The target is destrin, with the sequence: MASGVQVADEVCRIFYDMKVRKCSTPEEIKKRKKAVIFCLSADKKCIIVEEGKEILVGDVGVTITDPFKHFVGMLPEKDCRYALYDASFETKESRKEELMFFLWAPELAPLKSKMIYASSKDAIKKKFQGIKHECQANGPEDLNRACIAEKLGGSLIVAFEGCPV

The starting nanobody, numbered sequentially along its chain, is: EVQLVESGGGLVQAGGSLRLFCAASGFTFSVSYMAWLRQAPGKRREWVATISISGRAYYADSVKDRFTISRDNAKNTVSLQMNSLKPEDTAIYFCARELAFRSPDDEGVYDYWGQGTQVTVSS

Structure prediction before any mutation:
């Protein structure tokens, strides 16, 4: 039986905006999300946006110097989350940006939370059509640059967020 | 206040060389991708080269093997060594910070620009 957890319309809208990249001016692009965190609602019936937990493209190089480190720092030690992160990486030939979907399920999260997030993952993924990269992490050690580069393209990746891997 | 100030432009004979410099301030240069673009009279601005924070360089086909982009994070400068110059390289050259790709074709988007420096290549 599929999970009964619903996905809020705002979550779907944010994914669409991040994937389609319809913004065309620098001012619009600066407001585009680079990272966003999703959580369960208080009644645990809906996946919603976690307020105050985002990185905008315009923050990078202005208020945030290491966006991936900042993103990891937004993840709670004792509870689960979903996230989208727009990864910037390089191959020998080109620079690329691709969305990654995260399930954060740390060891210290309550068992009930781990079970709900694991069983609801397919419902949120069905709304995220066309996403190419998925990462499940159980601790910060699963979110180092080498691990992320491996998921993005393995040995073809020479840098992640501007830092060599 | 963000500033990008280009220098090093001038008149040069075909086959000659020039080195352009861009001094940057007002943003965190060491974590920014930097680019050179150029605009010839009556033409659209075109991408020339980009340098990543790690020092990897990317070039337009028209300048590949002739131009070299480099950066000095200690001095907050980016430079463009232009060799084997041709009359078609004549343009105003702009230093820019690359903000993001606009499309899957890897076309960059630039949020900060310099005033430009004129390069004129005579035949």
């Amino acid at each position: 039986m599929a999970s009964g957890v619903q996905v809020a319309d705002e979550v779907c809208r944010i994914f669409y905006d991040m994937k389609v990249r319809k913004c065309s001016t620098p001012e619009e692009i600066k407001k585009r999300k680079k990272a966003v965190i999703f959580c369960l609602s208080a009644d645990k019936k809906c996946i919603i946006v976690e307020e105050g937990k985002e990185i905008l493209v315009g923050d990078v190089g202005v208020t945030i110097t290491d966006p991936f480190k900042h993103f990891v720092g937004m993840l709670p030690e004792k509870d689960c989350r979903y996230a989208l992160y727009d990864a910037s990486f390089e191959t020998k030939e080109s620079r690329k940006e691709e969305l990654m979907f995260f399930l954060w399920a740390p060891e210290l999260a309550p068992l009930k939370s781990k079970m709900i997030y694991a069983s609801s993952k397919d419902a949120i993924k069905k709304k995220f059509q066309g996403i190419k990269h998925e990462c499940q992490a159980n601790g910060p050690e699963d979110l180092n640059r080498a691990c992320i580069a491996e998921k993005l393209g393995g040995s073809l990746i020479v840098a992640f967020e501007g830092c060599p891997v | 206040e963000v500033q990008l100030v280009e220098s090093g432009g001038g008149l040069v004979q075909a086959g000659g060389s020039l080195r352009l410099f861009c001094a940057a301030s007002g943003f965190t240069f060491s974590v920014s991708y930097m680019a050179w673009l150029r605009q010839a009279p009556g033409k659209r601005r075109e991408w020339v080269a980009t340098i990543s924070i790690s020092g990897r360089a990317y070039y337009a086909d028209s300048v590949k093997d002739r131009f070299t982009i480099s950066r000095d994070n200690a001095k907050n400068t980016v430079s463009l060594q232009m060799n084997s110059l041709k009359p078609e390289d004549t343009a105003i050259y702009f230093c820019a910070r690359e903000l993001a790709f606009r499309s899957p074709d890897d076309e960059g988007v630039y949020d900060y620009w310099g005033q430009g420096t004129q390069v004129t290549v005579s035949s």

All structures and binding outcomes described here are predictions, with no experimental measurement behind them.

The first step, Y112V in CDR3, gives a poorer predicted binder than the starting design, which serves as the reference. Binder Y112 only grazes target K30 and V62, yet with valine in its place the nanobody can no longer be positioned reliably on destrin. Such marginal contacts do not explain the loss, and tyrosine stays.

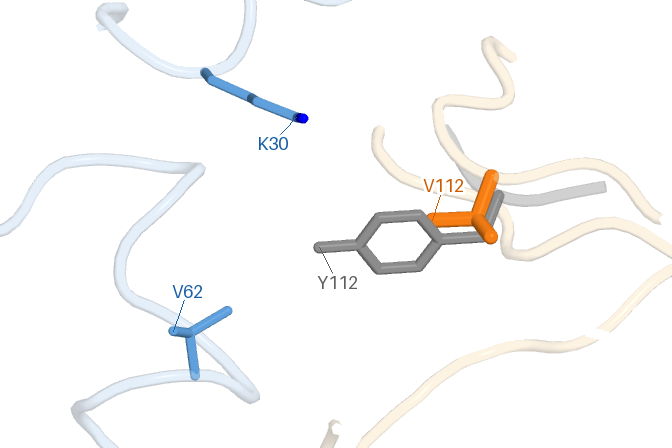
Y112V is shown beside target K30 and V62, with the old side chain in gray, the new one in orange and the target residues in blue. Throughout, dashed lines are the polar contacts of just the one model drawn; the description keeps to bonds found in a majority of the models.

R97L, at the base of CDR3, is expected to hurt binding. The arginine lies at the edge of contact with target V60, G61 and V62, and the leucine variant has no well-defined binding mode. The long, polar side chain may support the CDR3 loop or its approach to the target backbone in a way that leucine cannot. The reference is unchanged.

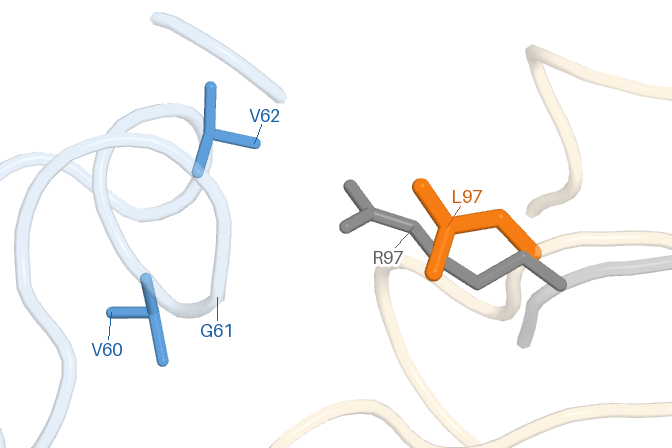
R97L is shown with target V60, G61 and V62.

With Y112E, predicted affinity stays about level. Glutamate keeps a glancing contact with target K30 and loses the one with V62, while binder R97 now sits near the like-charged target K30. An aromatic ring thus appears dispensable here, and the earlier result may reflect something particular to valine, such as its short, branched shape. The substitution is not carried forward.

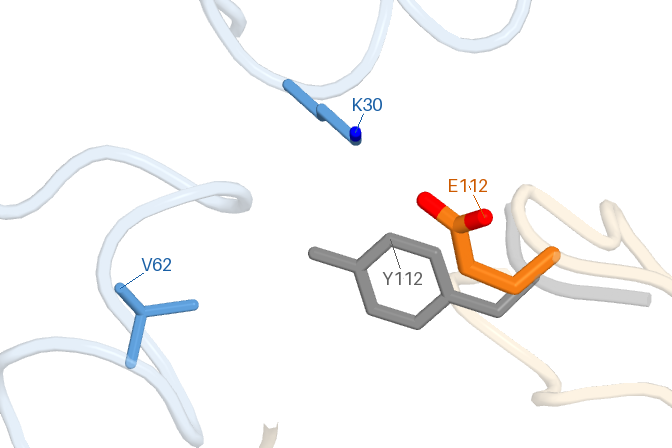
Y112E is shown with target K30 and V62.

Predicted binding is weaker with E98G in CDR3. Binder E98 forms a salt bridge with R95, on a strand of the target, and the glycine variant yields no dependable model of the complex. Glycine removes the negative charge and also frees the backbone, so either effect could contribute. E98 is retained.

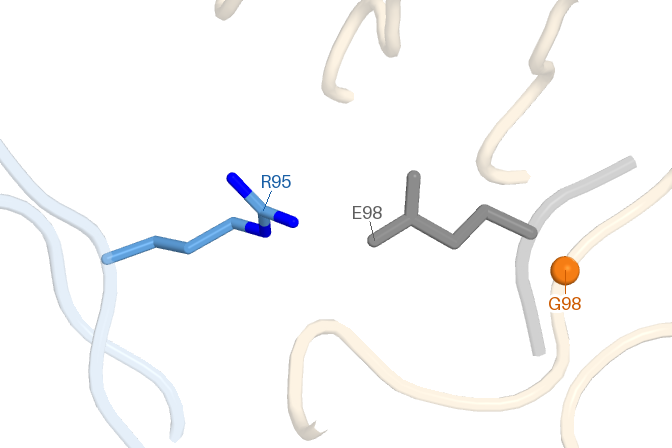
E98G is shown with target R95.

S54K, in CDR2, makes a better predicted binder. Serine rests against target P164 alone, whereas lysine lies against both C163 and P164 in the C-terminal loop of destrin. No salt bridge appears, which suggests that the benefit comes from the long aliphatic stem of lysine covering more of this loop. The variant becomes the reference.

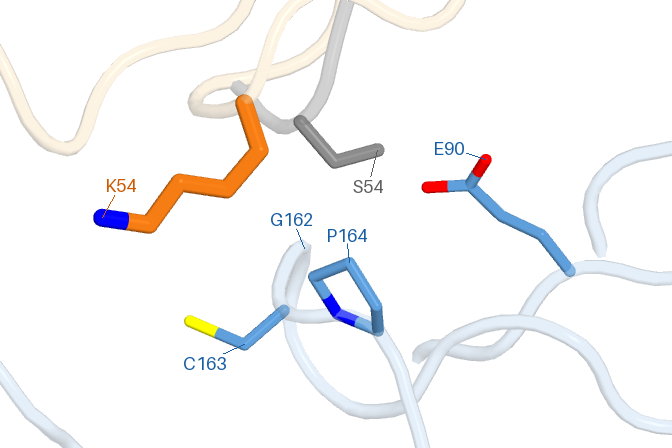
S54K is shown with target E90, G162, C163 and P164.

When I53P is added next door, predicted affinity rises sharply. Isoleucine and proline both sit against target G162, so the contacts alone do not account for the gain. One plausible reading is that the proline ring holds CDR2 in a shape suited to binding while fitting closely against a target residue that has no side chain. The reference now carries I53P/S54K.

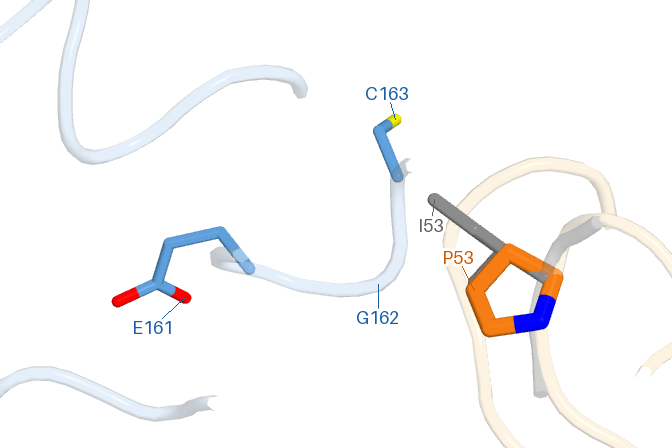
I53P is shown with target E161, G162 and C163.

S103D, in CDR3, is predicted to improve binding. Serine skims target R95, K96 and E97, but aspartate makes no persistent contact with destrin, and the gains lie elsewhere. Binder T50 now meets target R95, and binder Y58 adds a hydrogen bond to the backbone of target T91 and a contact with E93. In exchange, binder R56 loses its salt bridge with target E90 and its hydrogen bond to the K92 backbone, and binder R97 loses its hydrogen bond to the backbone of target V60. The effect therefore seems indirect, perhaps a change in how the nanobody is seated. I53P/S54K/S103D becomes the reference.

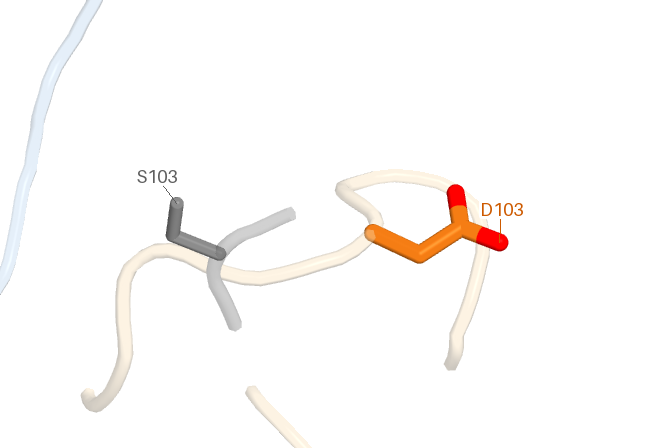
S103D is shown with the old binder laid onto the new pose and no target residue close enough to be drawn.

R56V, in CDR2, produces a much poorer predicted binder and is set aside. The arginine lies against V158 on a target strand, and with valine no bound arrangement is modelled with confidence. Although valine might seem a natural partner for another valine, it probably lacks the reach of arginine, and it also gives up a positive charge near target E90.

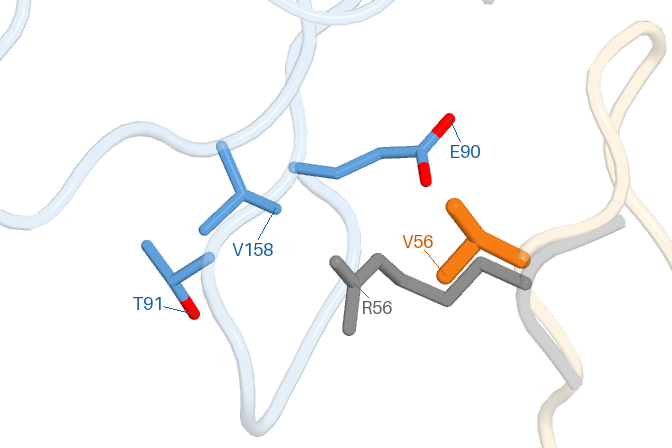
R56V is shown with target E90, T91 and V158.

Predicted affinity falls with G108Q in CDR3. Glycine lightly brushes target S24, T25, P26 and I29, whereas glutamine makes only a faint contact with target R95. Binder V109 gains contacts with target P26 and I29, and binder R56 regains its salt bridge with E90, but binder T50 and A100 part from target R95 and I29, respectively. The pattern suggests that a side chain here forces the loop to rearrange, and the reference keeps its glycine.

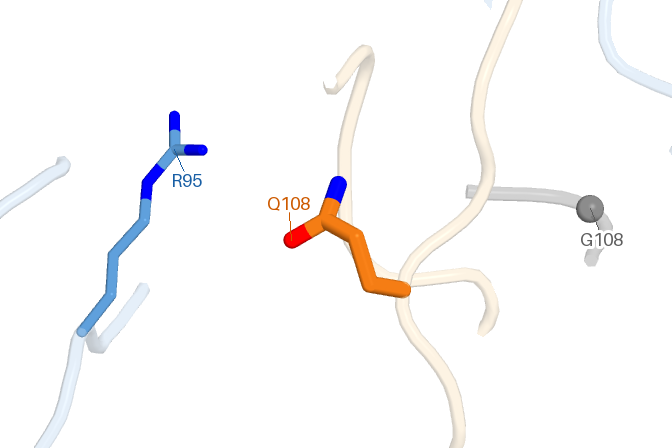
G108Q is shown near target R95, with the old binder laid onto the new pose.

S52G, in CDR2, is predicted to impair binding. Serine only just reaches target E90, and glycine has no lasting contact with the target. The losses extend further, as binder Y33 no longer lies against target R95, nor L99 against V57, nor A100 against I29. Serine may help to keep CDR2 ordered, with a more flexible loop loosening the fit elsewhere. S52 stays.

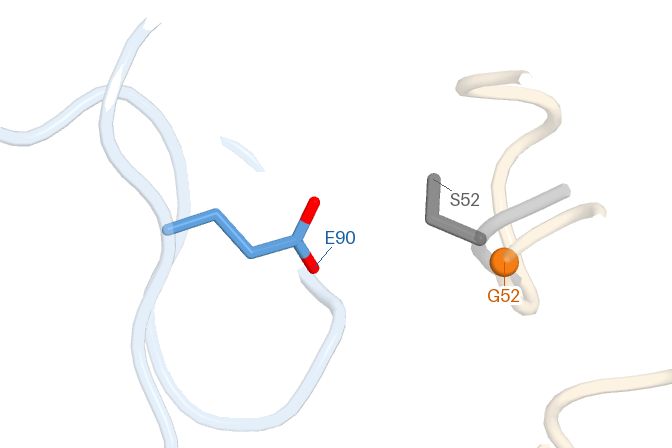
S52G is shown with target E90.

With F101Y in CDR3, predicted binding is far weaker. Phenylalanine lies across target strand residues S88, R95, K96 and E97, and its backbone forms a hydrogen bond with E97. Tyrosine keeps that bond and the contacts with R95 and E97 but loses S88 and K96. Binder T50 and A100 also lose their contacts with target R95 and I29. The added hydroxyl apparently finds too little room, or no suitable partner, in a site that fits the bare ring. The substitution is dropped.

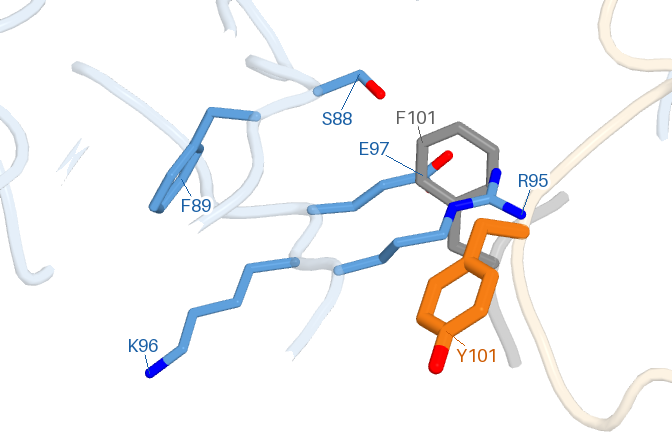
F101Y is shown with target S88, F89, R95, K96 and E97.

Y58D, in CDR2, is expected to hurt binding severely. Tyrosine forms hydrogen bonds with target E90 and the T91 backbone and lies along E93, S94 and R95, while aspartate holds none of these contacts. Binder T28, Y33 and T50 also lose packing against target T65, E90 and R95, respectively, and new polar contacts from binder R56, R97 and R102 do not compensate. Aspartate is probably too short to span this surface, and its charge is ill suited to the acidic E90 and E93 of the target. Y58 is kept.

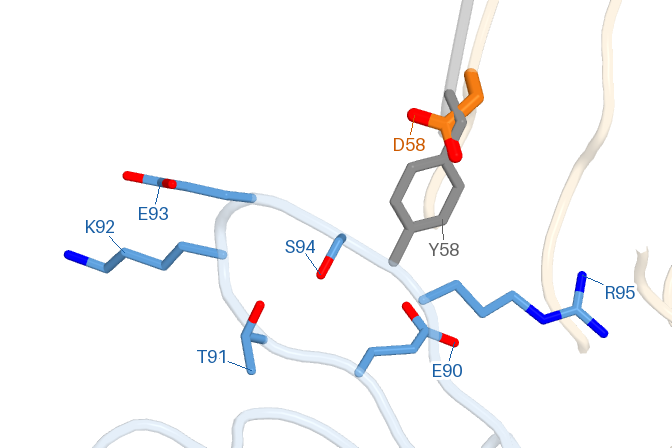
Y58D is shown with target E90, T91, K92, E93, S94 and R95.

Predicted affinity falls steeply with A100W in CDR3. Alanine contacts only target I29, whereas tryptophan reaches R21, I29, R32, V57 and E97. Despite this wider footprint, binder L99 loses its contact with target P26, and binder D111 loses its salt bridge with target K30. The bulky ring seems to displace the neighbouring parts of CDR3 from the target helix, and the reference stands.

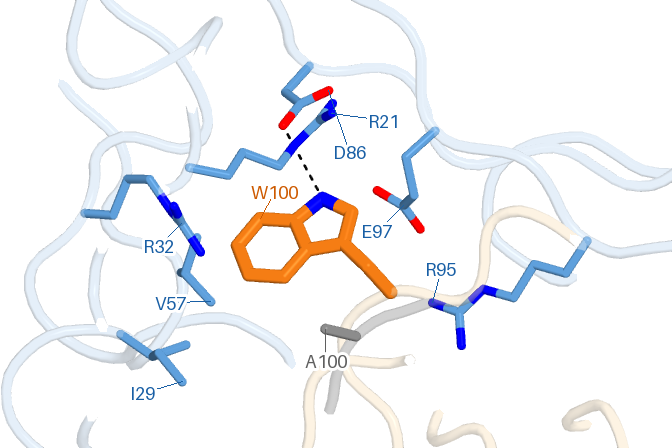
A100W is shown with target R21, I29, R32, V57, D86, R95 and E97.

A100D, at the same position, is also a far poorer predicted binder and is not adopted. Aspartate keeps the contact with target I29 and gains a salt bridge with R32, but it brings a negative charge close to target E97, and binder L99 loses target V57. Repulsion and the cost of partly burying a charge may outweigh the new ion pair. Taken with the tryptophan result, this suggests a site suited to a small, nonpolar side chain.

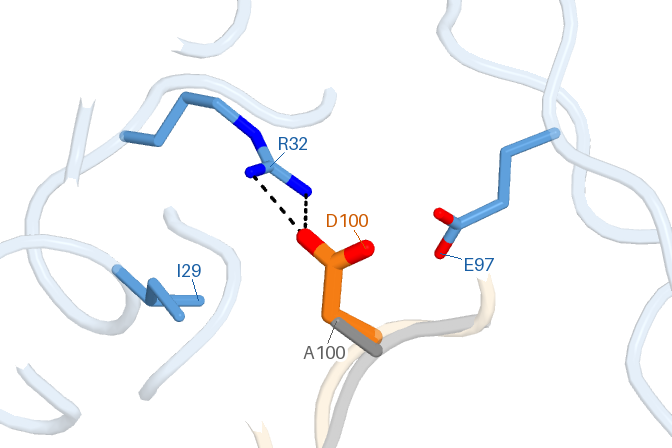
A100D is shown with target I29, R32 and E97.

S52R is predicted to impair binding greatly. The serine of CDR2 is in slight contact with target E90, with which an arginine could in principle pair, but the variant cannot be placed on destrin with any certainty. There is probably no room for so long a side chain. Since glycine is also unfavourable, the position appears to need a small residue that still restrains the backbone, and serine remains.

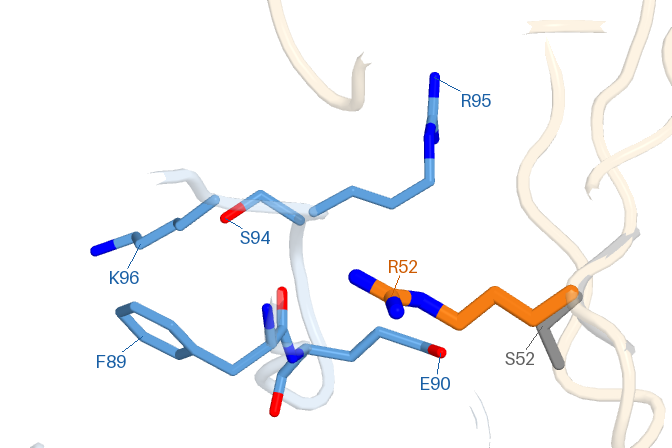
S52R is shown with target F89, E90, S94, R95 and K96, with the variant laid onto the earlier design's pose.

D111L, in CDR3, leads to weaker predicted binding. Aspartate lies against target K30 and forms a salt bridge with it, whereas leucine contacts target P26 instead. Binder L99 also loses target K30 and V57, and added contacts from binder R56, R97 and E98 do not make up the difference. The charge pair likely helps to fasten CDR3 to the target helix, and D111 is retained.

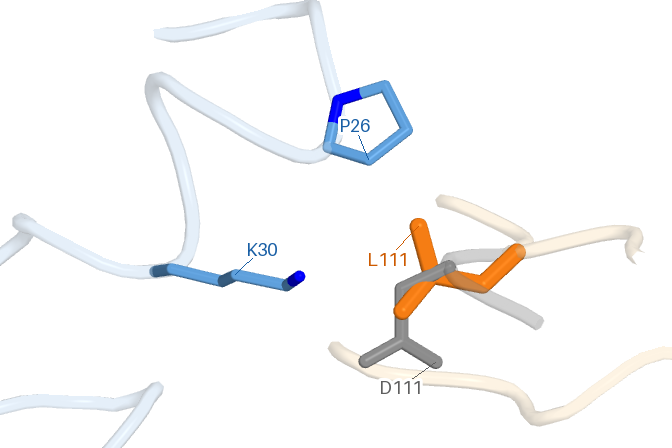
D111L is shown with target P26 and K30.

The best design overall carries I53P/S54K/S103D and is a far better predicted binder than the starting nanobody, with a confidently modelled interface. Its sequence is: EVQLVESGGGLVQAGGSLRLFCAASGFTFSVSYMAWLRQAPGKRREWVATISPKGRAYYADSVKDRFTISRDNAKNTVSLQMNSLKPEDTAIYFCARELAFRDPDDEGVYDYWGQGTQVTVSS

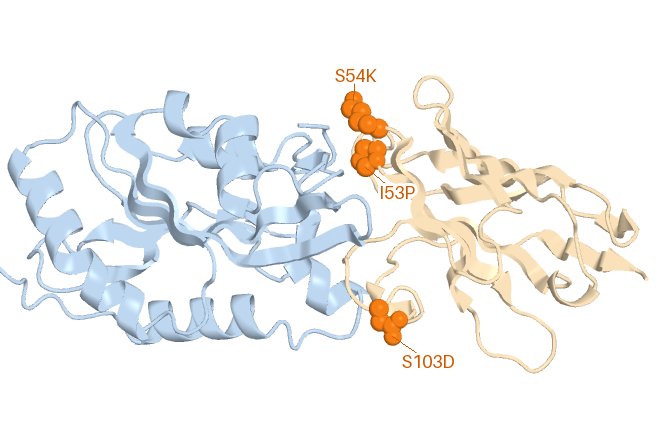
The whole final complex is shown with destrin in pale blue, the nanobody in pale orange and the side chains changed by I53P/S54K/S103D as orange spheres.

The predictions favour a binder that holds both the helix and the strands of this site on destrin. On the helical side, CDR3 supplies the hydrophobic L99 against target P26, I29, K30 and V57, the small A100 against I29, and the acidic D111 opposite K30. On the strands, they favour the acidic binder E98 opposite target R95, an unsubstituted aromatic ring at binder F101, and a tyrosine at binder position 58 that both packs and forms hydrogen bonds. Binder Y33 also bonds to target E90, and binder T28 and V31 meet the target loop at G61 and T65, although no step tests these CDR1 residues.

Near the C-terminus of the target, the preferred CDR2 has a rigid proline at 53 and long side chains at 54 and 56, with a small serine at 52. Binder positions with little direct contact matter as well: the predictions favour R97, D103 and G108, while position 112 accepts tyrosine or glutamate but fares worse with valine. They argue against bulk at binder positions 52, 100 and 108, a hydroxyl on the ring at 101, aspartate at 58 or 100, glycine at 52, and removal of the acids at 98 and 111. An extra contact or salt bridge is no assurance of higher predicted affinity when it disturbs those already in place.